How does an antibody grip a surface crowded with lysine and arginine? These side chains end in positive charges that favor water, yet their long stems are greasy, and here they lie among leucines, a valine and a tyrosine. The site spans helices and strands of an antibiotic biosynthesis monooxygenase from Bacteroidota, and the binder is an antibody Fv.

Target: MMVRISEIDILPEFLNEYNAILKEEAAASVQKEPGVIAIFPMSMKEQPNQIRIVEIYADSAAYRSHLKTPHFRHYKTSTQKMVRSLKLVDMNALDREAMLHIFRKLK

Starting design: VH: EVQLVQSGAEVKKPGSSVKVSCKASGGTFSHSAISWVRQAPGQGLEWMGVIIIEAEETNYAQKFQGRVTITADESTSTAYMELSSLRSEDTAVYYCARRDHSLTNKISWGQGTLVTVSS VL: NFMLTQPHSVSESPGKTVTISCTRSSGGIGDNYVQWYQQRPGSAPTTVIYEGNKRPSGVPDRFSGSIDSSSNSASLTISGLKTEDEADYYCQSYEVLSGILVFGGGTKLTVL

Backbone model:
Amino acid sequence: MMVRISEIDILPEFLNEYNAILKEEAAASVQKEPGVIAIFPMSMKEQPNQIRIVEIYADSAAYRSHLKTPHFRHYKTSTQKMVRSLKLVDMNALDREAMLHIFRKLK
Amino acid sequence: EVQLVQSGAEVKKPGSSVKVSCKASGGTFSHSAISWVRQAPGQGLEWMGVIIIEAEETNYAQKFQGRVTITADESTSTAYMELSSLRSEDTAVYYCARRDHSLTNKISWGQGTLVTVSS
Amino acid sequence: NFMLTQPHSVSESPGKTVTISCTRSSGGIGDNYVQWYQQRPGSAPTTVIYEGNKRPSGVPDRFSGSIDSSSNSASLTISGLKTEDEADYYCQSYEVLSGILVFGGGTKLTVL
């Protein structure tokens, strides 16, 4: 299992357009790719242009496959001018059992 | 810790091709974006293209589109740049430049490869 | 793509301070993605500032970098100028998602 947090800074004039494109890409990824367990976008309450995305992939192969999909490549092309900075932070899942319970509650 | 070692200087005739190699060590090769940058005598730095290893994605500068091919071999941690239909204007030092997304945004440079195109 | 614009040349006396500007034409200048290189004739570029304001090990603290979001520019400042600082200086940034590198045209620093 591969866990990542993406830290993204969006130019304020593009924020609404970016959020719409991100929602569309996240939905397509989870729906079409069995190896994409979660793409969960969030923003900071006081700084809505500061986006945080929790990403969970079944394994490294699933992640590499995700990077090659038409819906992900469309996201990259469409949002390139909107992104001021990006940082990819690889994470360890400290409590995998809790993660299973959390997602079941959302249904 | 990150090192890039390029292949040696080459002398080429107009109309031929050159393939320059760039062997990387340190960091995680698959996390790399590897660019090729050239510098003609007395000129500035000119970006030619990039390969994003894990995505298997390449982007080329418009000026070189159709003449440049950038590839990578993960098993040898080596990137390649091939430039075809060489002209005298292609005489330059060619650099590979590596960014590892898991470390910093700092670029590591190869030592450069002189390619001379003479008639 | 965007462009990075630098002055063609700057000069200043030993012991003084010089500032080299780098202005981005479109999109935001991201401080995490601005690099500054020093290059002497016949040598590969060497990093003097990375991620806007960080110095690699071995680079003197008289080299500093800054970002001005209001003018969409980065600056390299060299204080206590020495004759050995005479070189070409390049700024560089990225198109963040595509990995495309963009270089400024370079600035020749002369120490008189």
């Amino acid at each position: 299992m591969m866990v990542r947090i993406s830290e993204i800074d969006i130019l304020p004039e593009f924020l609404n357009e970016y959020n719409a494109i991100l929602k569309e890409e996240a939905a397509a990824s989870v729906q079409k790719e069995p190896g994409v367990i979660a793409i969960f976008p969030m923003s900071m309450k006081e700084q809505p242009n500061q986006i945080r995305i929790v990403e969970i992939y079944a394994d490294s192969a699933a992640y590499r496959s995700h990077l090659k999909t038409p819906h992900f490549r469309h996201y990259k092309t469409s949002t390139q001018k909107m992104v001021r900075s990006l940082k990819l932070v690889d994470m360890n899942a400290l409590d995998r059992e809790a993660m299973l319970h959390i997602f079941r509650k959302l249904k | 810790e990150v090192q890039l070692v390029q292949s040696g200087a080459e002398v080429k005739k107009p109309g031929s091709s050159v393939k320059v190699s760039c062997k990387a060590s340190g960091g995680t090769f698959s996390h790399s974006a590897i660019s090729w940058v050239r510098q003609a005598p007395g000129q500035g730095l000119e970006w030619m293209g990039v390969i994003i290893i894990e995505a298997e994605e390449t982007n080329y500068a418009q000026k070189f589109q159709g003449r440049v091919t950038i590839t990578a071999d993960e098993s040898t941690s080596t990137a390649y740049m091939e430039l075809s239909s060489l002209r005298s204007e292609d005489t330059a030092v060619y650099y590979c430049a590596r960014r590892d997304h898991s470390l910093t945004n700092k670029i590591s440079w190869g030592q450069g490869t002189l390619v001379t195109v003479s008639s | 793509n965007f462009m990075l614009t630098q002055p063609h040349s700057v000069s200043e006396s030993p012991g003084k301070t010089v500032t080299i500007s780098c202005t981005r034409s479109s999109g935001g200048i991201g401080d995490n993605y601005v690099q500054w290189y020093q290059q002497r004739p016949g040598s590969a570029p060497t990093t003097v500032i990375y991620e806007g304001n960080k110095r690699p090990s071995g680079v003197p603290d008289r080299f500093s970098g800054s970002i001005d979001s209001s003018s969409n520019s980065a600056s390299l400042t060299i204080s206590g100028l020495k004759t050995e600082d005479e070189a070409d200086y390049y700024c560089q940034s990225y198109e963040v998602l595509s990995g495309i590198l963009v270089f400024g045209g370079g600035t020749k620093l002369t120490v008189l």

Every structure and every effect on binding described here comes from computation, with no experiment behind it. Binder residues are marked VH or VL and numbered sequentially along each chain; unmarked residues belong to the target. Each mutant is compared with the working design, the best so far.

## Mutant 1: VL position 33

VL Tyr33, in CDR-L1, only grazes Arg84. Might Y33L be expected to bind more poorly?

Prediction: No, binding should be similar. The leucine rests against Ser85, suggesting that the aromatic ring is dispensable here. The working design keeps tyrosine.

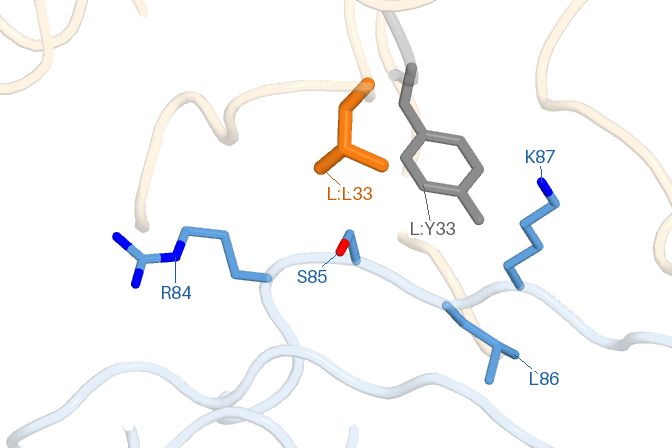
VL Y33L with Arg84, Ser85, Leu86 and Lys87, showing the old side chain in gray, the new one in orange and target residues in blue. Each close-up shows one of several predicted models, with close polar atoms joined by dashes; the text counts only contacts that most of the models share.

## Mutant 2: VL position 97

VL Leu97, in CDR-L3, nestles against Lys76, Gln80 and Val83, with a backbone hydrogen bond to Lys76. Does L97S mean tighter, looser or unchanged binding?

Prediction: Far looser. No reliable bound arrangement emerges, probably because small, polar serine cannot replace leucine's nonpolar packing. Leucine stays.

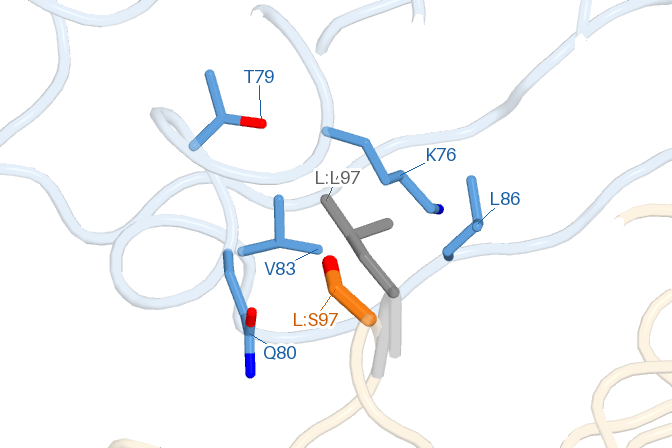
VL L97S with Lys76, Gln80 and Val83.

## Mutant 3: VH position 54

VH Glu54, in CDR-H2, lies against Tyr63. Should E54V bind worse than the working design?

Prediction: Yes, much worse. The antibody's placement becomes uncertain, and the change is dropped. Short, branched valine may lack the reach and polarity this spot needs.

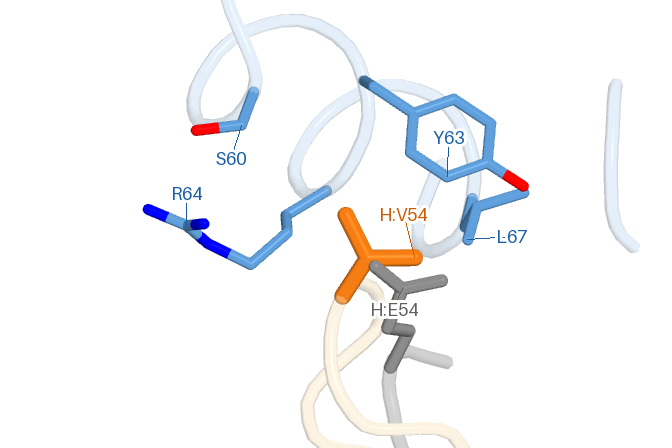
VH E54V with Tyr63, Arg64 and Leu67.

## Mutant 4: VL position 52

VL Gly52, in CDR-L2, has no lasting contact with the target. Which should bind more strongly, G52D or the working design?

Prediction: The mutant appears stronger and becomes the working design. The aspartate forms a salt bridge with Arg84, VL Gly30 gains a backbone hydrogen bond to that arginine, and VL Asp31 meets Leu11. Meanwhile, Gln80 loses its packing with VL Glu95 and its backbone hydrogen bond with VL Ser98. The gain could reflect the new contacts, or simply a loop steadied by replacing flexible glycine.

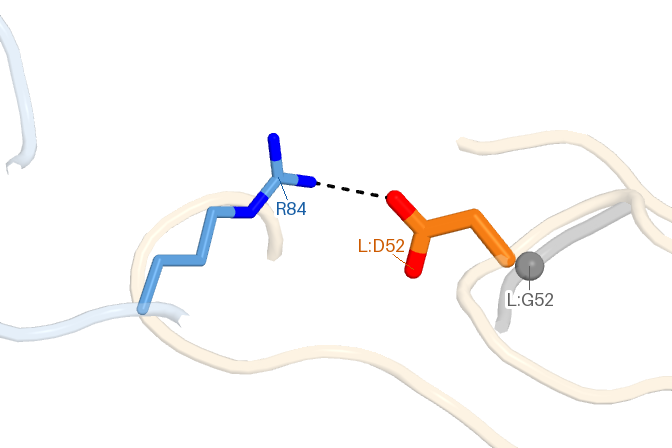
VL G52D with Arg84, the old binder overlaid on the new pose.

## Mutant 5: VL position 98

VL Ser98, in CDR-L3, just brushes Gln80. Is S98H predicted to strengthen or weaken binding?

Prediction: Neither. Histidine lies against Lys76 and Gln80 and hydrogen-bonds to the latter, while VH Glu56 gains contact with Lys68. However, VH His31 stops packing against Arg4 and Leu88, so gains and losses may cancel. The change is not kept.

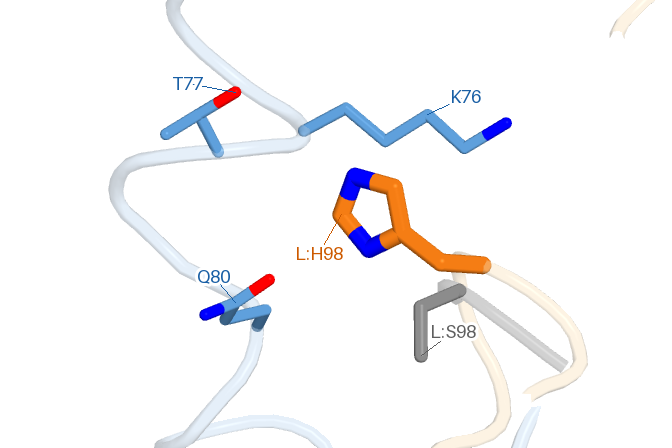
VL S98H with Lys76, Thr77 and Gln80.

## Mutant 6: VL position 52

VL Asp52 pairs its charge with Arg84. Would we expect poorer binding from D52S?

Prediction: No, it should be about the same. Serine makes no steady contact, VL Ser98 regains its backbone hydrogen bond to Gln80, and VH His31 leaves Leu88. The salt bridge thus seems dispensable, and the earlier gain may owe more to replacing glycine than to adding charge. Aspartate stays.

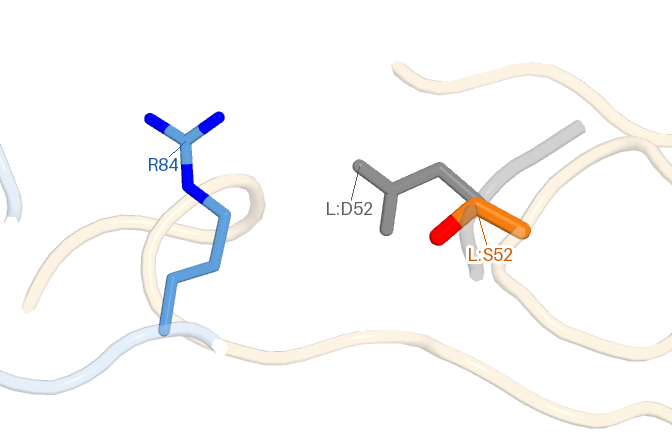
VL D52S with Arg84.

## Mutant 7: VH position 31

VH His31, in CDR-H1, hydrogen-bonds to Arg4 and rests against both Arg4 and Leu88. What is the verdict on H31D: tighter, looser or the same?

Prediction: Much looser. The complex cannot be modelled with confidence, and histidine stays. Aspartate might seem a natural partner for arginine, but it removes the ring and may be repelled by nearby Asp90.

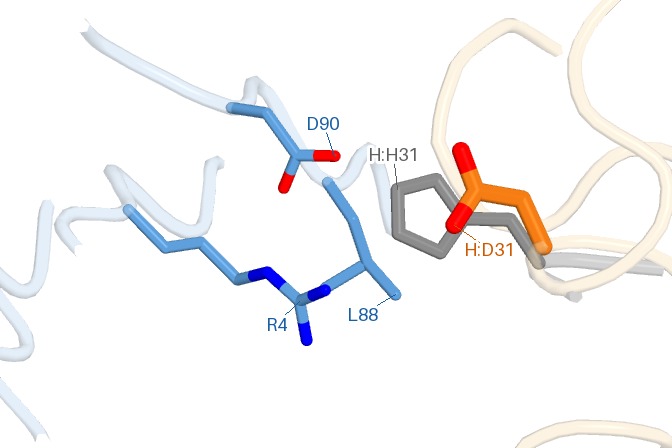
VH H31D overlaid on the earlier design's pose, with Arg4, Leu88 and Asp90.

## Mutant 8: VH position 54

In the working design, VH Glu54 now forms a salt bridge with Arg4 as well as touching Tyr63. Between E54D and the working design, which should bind more strongly?

Prediction: The working design, by a wide margin. Aspartate still touches Tyr63 and even hydrogen-bonds to it, but the salt bridge disappears, as does the packing of VH His31 against Arg4. With one methylene fewer, the same charge probably falls short of its partner. Glutamate stays.

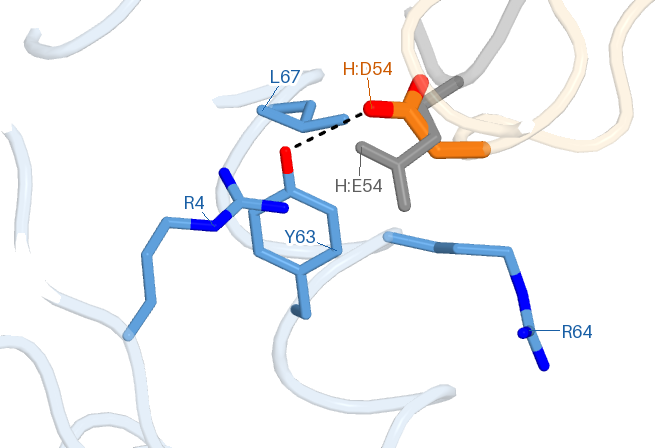
VH E54D with Arg4, Tyr63, Arg64 and Leu67.

## Mutant 9: VH position 52

VH Ile52, in CDR-H2, makes glancing contact with Lys76. Should I52D strengthen binding or weaken it?

Prediction: Neither; binding should stay about level. The aspartate finds no steady partner, and VH His31 loses its packing against Arg4 and Leu88. Merely placing an acid near a lysine is apparently not enough. The change is set aside.

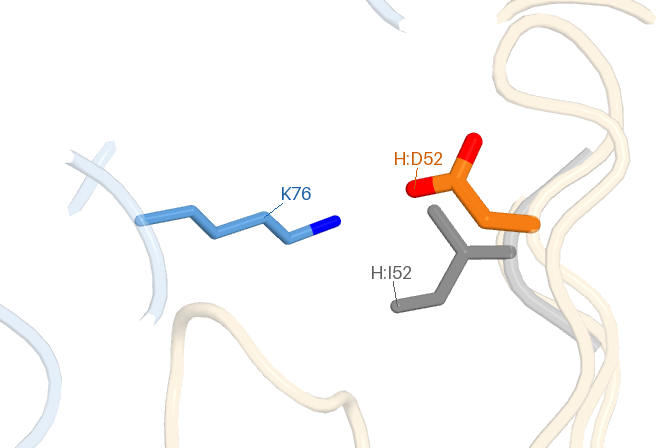
VH I52D with Lys76.

## Mutant 10: VH position 54

E54Q puts an amide in place of the VH Glu54 acid, which pairs with Arg4 beside Tyr63. Might this mutant bind more poorly?

Prediction: Yes, far poorer binding is expected. No convincing docked structure results. Glutamine has glutamate's length without its charge, so, taken with valine and aspartate, it suggests that this position needs both. The change is dropped.

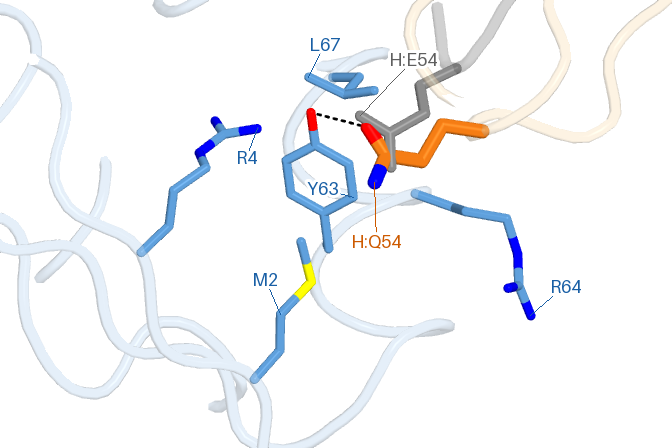
VH E54Q with Met2, Arg4 and Tyr63.

## Mutant 11: VH position 104

VH Thr104, in CDR-H3, has no consistent target contact. Is binding with T104G tighter, looser or the same?

Prediction: About the same. Glycine skims Lys87. Elsewhere, VH Glu54 gains a hydrogen bond to Tyr63, VH His101 meets Leu86, and VL Val96 meets Arg84. These extra contacts bring no clear benefit, and threonine stays.

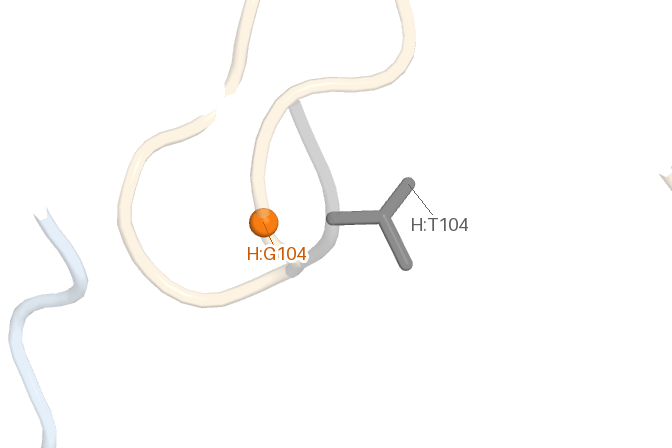
VH T104G, with no target residue close enough to be drawn.

## Mutant 12: VH position 31

H31L replaces the VH His31 ring, which touches Leu88 and hydrogen-bonds to Arg4. Should the mutant bind worse than the working design?

Prediction: Yes, far worse. The model gives no trustworthy placement. Leucine offers bulk without side-chain hydrogen bonds, and aspartate polarity with little bulk, so histidine may suit by combining the two. It is retained.

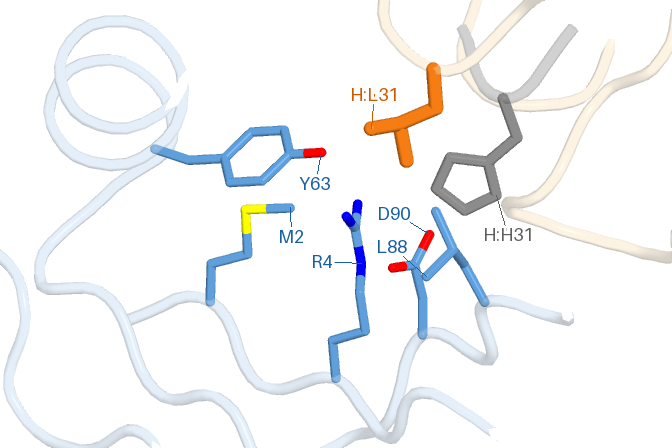
VH H31L with Arg4, Leu88 and Asp90.

## Mutant 13: VL position 94

VL Tyr94, in CDR-L3, makes no sustained contact with the target. Which ranks as the stronger binder, Y94I or the working design?

Prediction: The mutant appears stronger and is carried forward. Isoleucine makes no steady contact either, and VH His31 loses its hold on Arg4 and Leu88, so the contacts do not explain the gain. An effect on the loop's shape is one possibility.

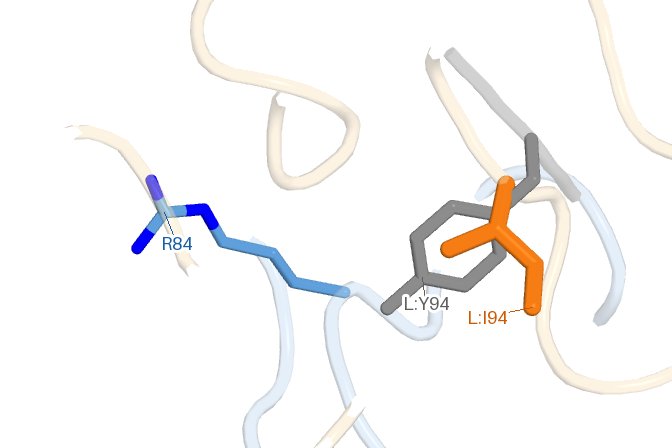
VL Y94I with Arg84.

## Mutant 14: VL position 98

VL Ser98 still has only a light touch on Gln80. Is S98F expected to strengthen or weaken binding?

Prediction: It should strengthen it, and the change joins the working design. Phenylalanine spreads across Lys76, Thr77 and Gln80, while VH Glu56 gains a salt bridge with Arg64. The nonpolar ring probably covers the carbon-rich parts of this helix better than histidine, which does not pack against Thr77, although histidine is tested without VL Y94I.

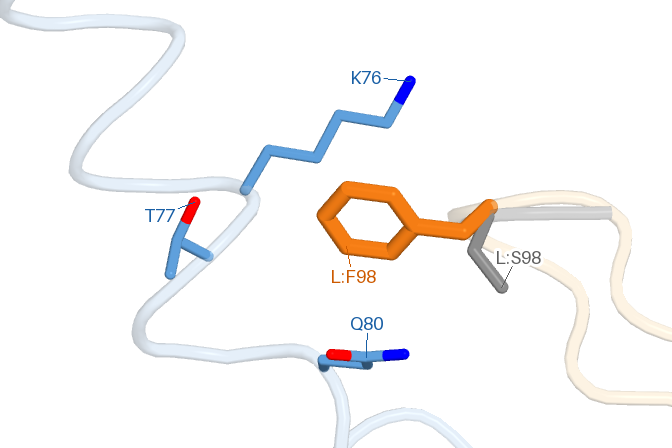
VL S98F with Lys76, Thr77 and Gln80.

## Mutant 15: VL position 98

VL Phe98 lies across Lys76, Thr77 and Gln80. Might F98T be expected to bind more poorly?

Prediction: Yes, poorer binding is expected. Threonine reaches only Gln80, and VL Glu95 loses its hydrogen bond and packing with that residue. This supports the idea that broad nonpolar coverage matters here. Phenylalanine stays.

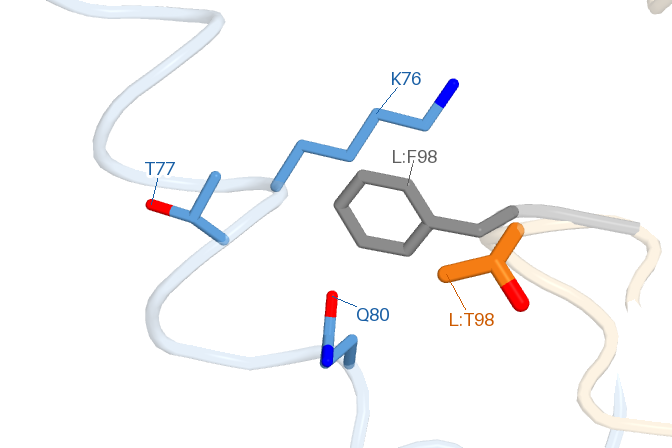
VL F98T with Lys76, Thr77 and Gln80.

## What the target asks of a binder

The best design overall carries VL G52D, Y94I and S98F. It is predicted to bind far better than the starting design, and its interface is modelled with confidence.

Final design: VH: EVQLVQSGAEVKKPGSSVKVSCKASGGTFSHSAISWVRQAPGQGLEWMGVIIIEAEETNYAQKFQGRVTITADESTSTAYMELSSLRSEDTAVYYCARRDHSLTNKISWGQGTLVTVSS VL: NFMLTQPHSVSESPGKTVTISCTRSSGGIGDNYVQWYQQRPGSAPTTVIYEDNKRPSGVPDRFSGSIDSSSNSASLTISGLKTEDEADYYCQSIEVLFGILVFGGGTKLTVL

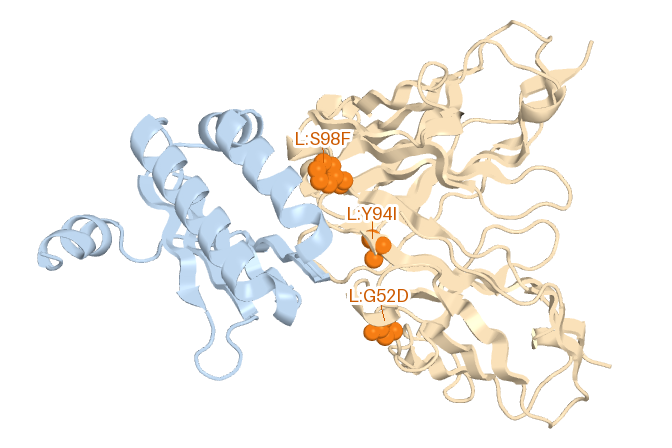
The whole final complex, with the target in pale blue, the binder in pale orange and side chains that differ from the start as orange spheres.

The predictions favor acids that can reach the target's positive charges. The clearest case is VH Glu54, which pairs with Arg4 and rests on Tyr63. VH Glu56, Glu57 and Glu74 add salt bridges among Arg64, Lys68 and Lys76, though no mutant tests them. Histidine is favored at VH 31, but its role is less clear: its Arg4 and Leu88 contacts can vanish without penalty, and it ends up hydrogen-bonded to Asp90.

Against the helix bearing Lys76, Thr77 and Gln80, the predictions favor large nonpolar side chains, leucine at VL 97 and phenylalanine at VL 98. They also prefer isoleucine to tyrosine at VL 94, and either aspartate or serine to glycine at VL 52. They argue against shortening or neutralizing VH Glu54, swapping VH His31 for aspartate or leucine, and putting small polar residues at VL 97 or 98.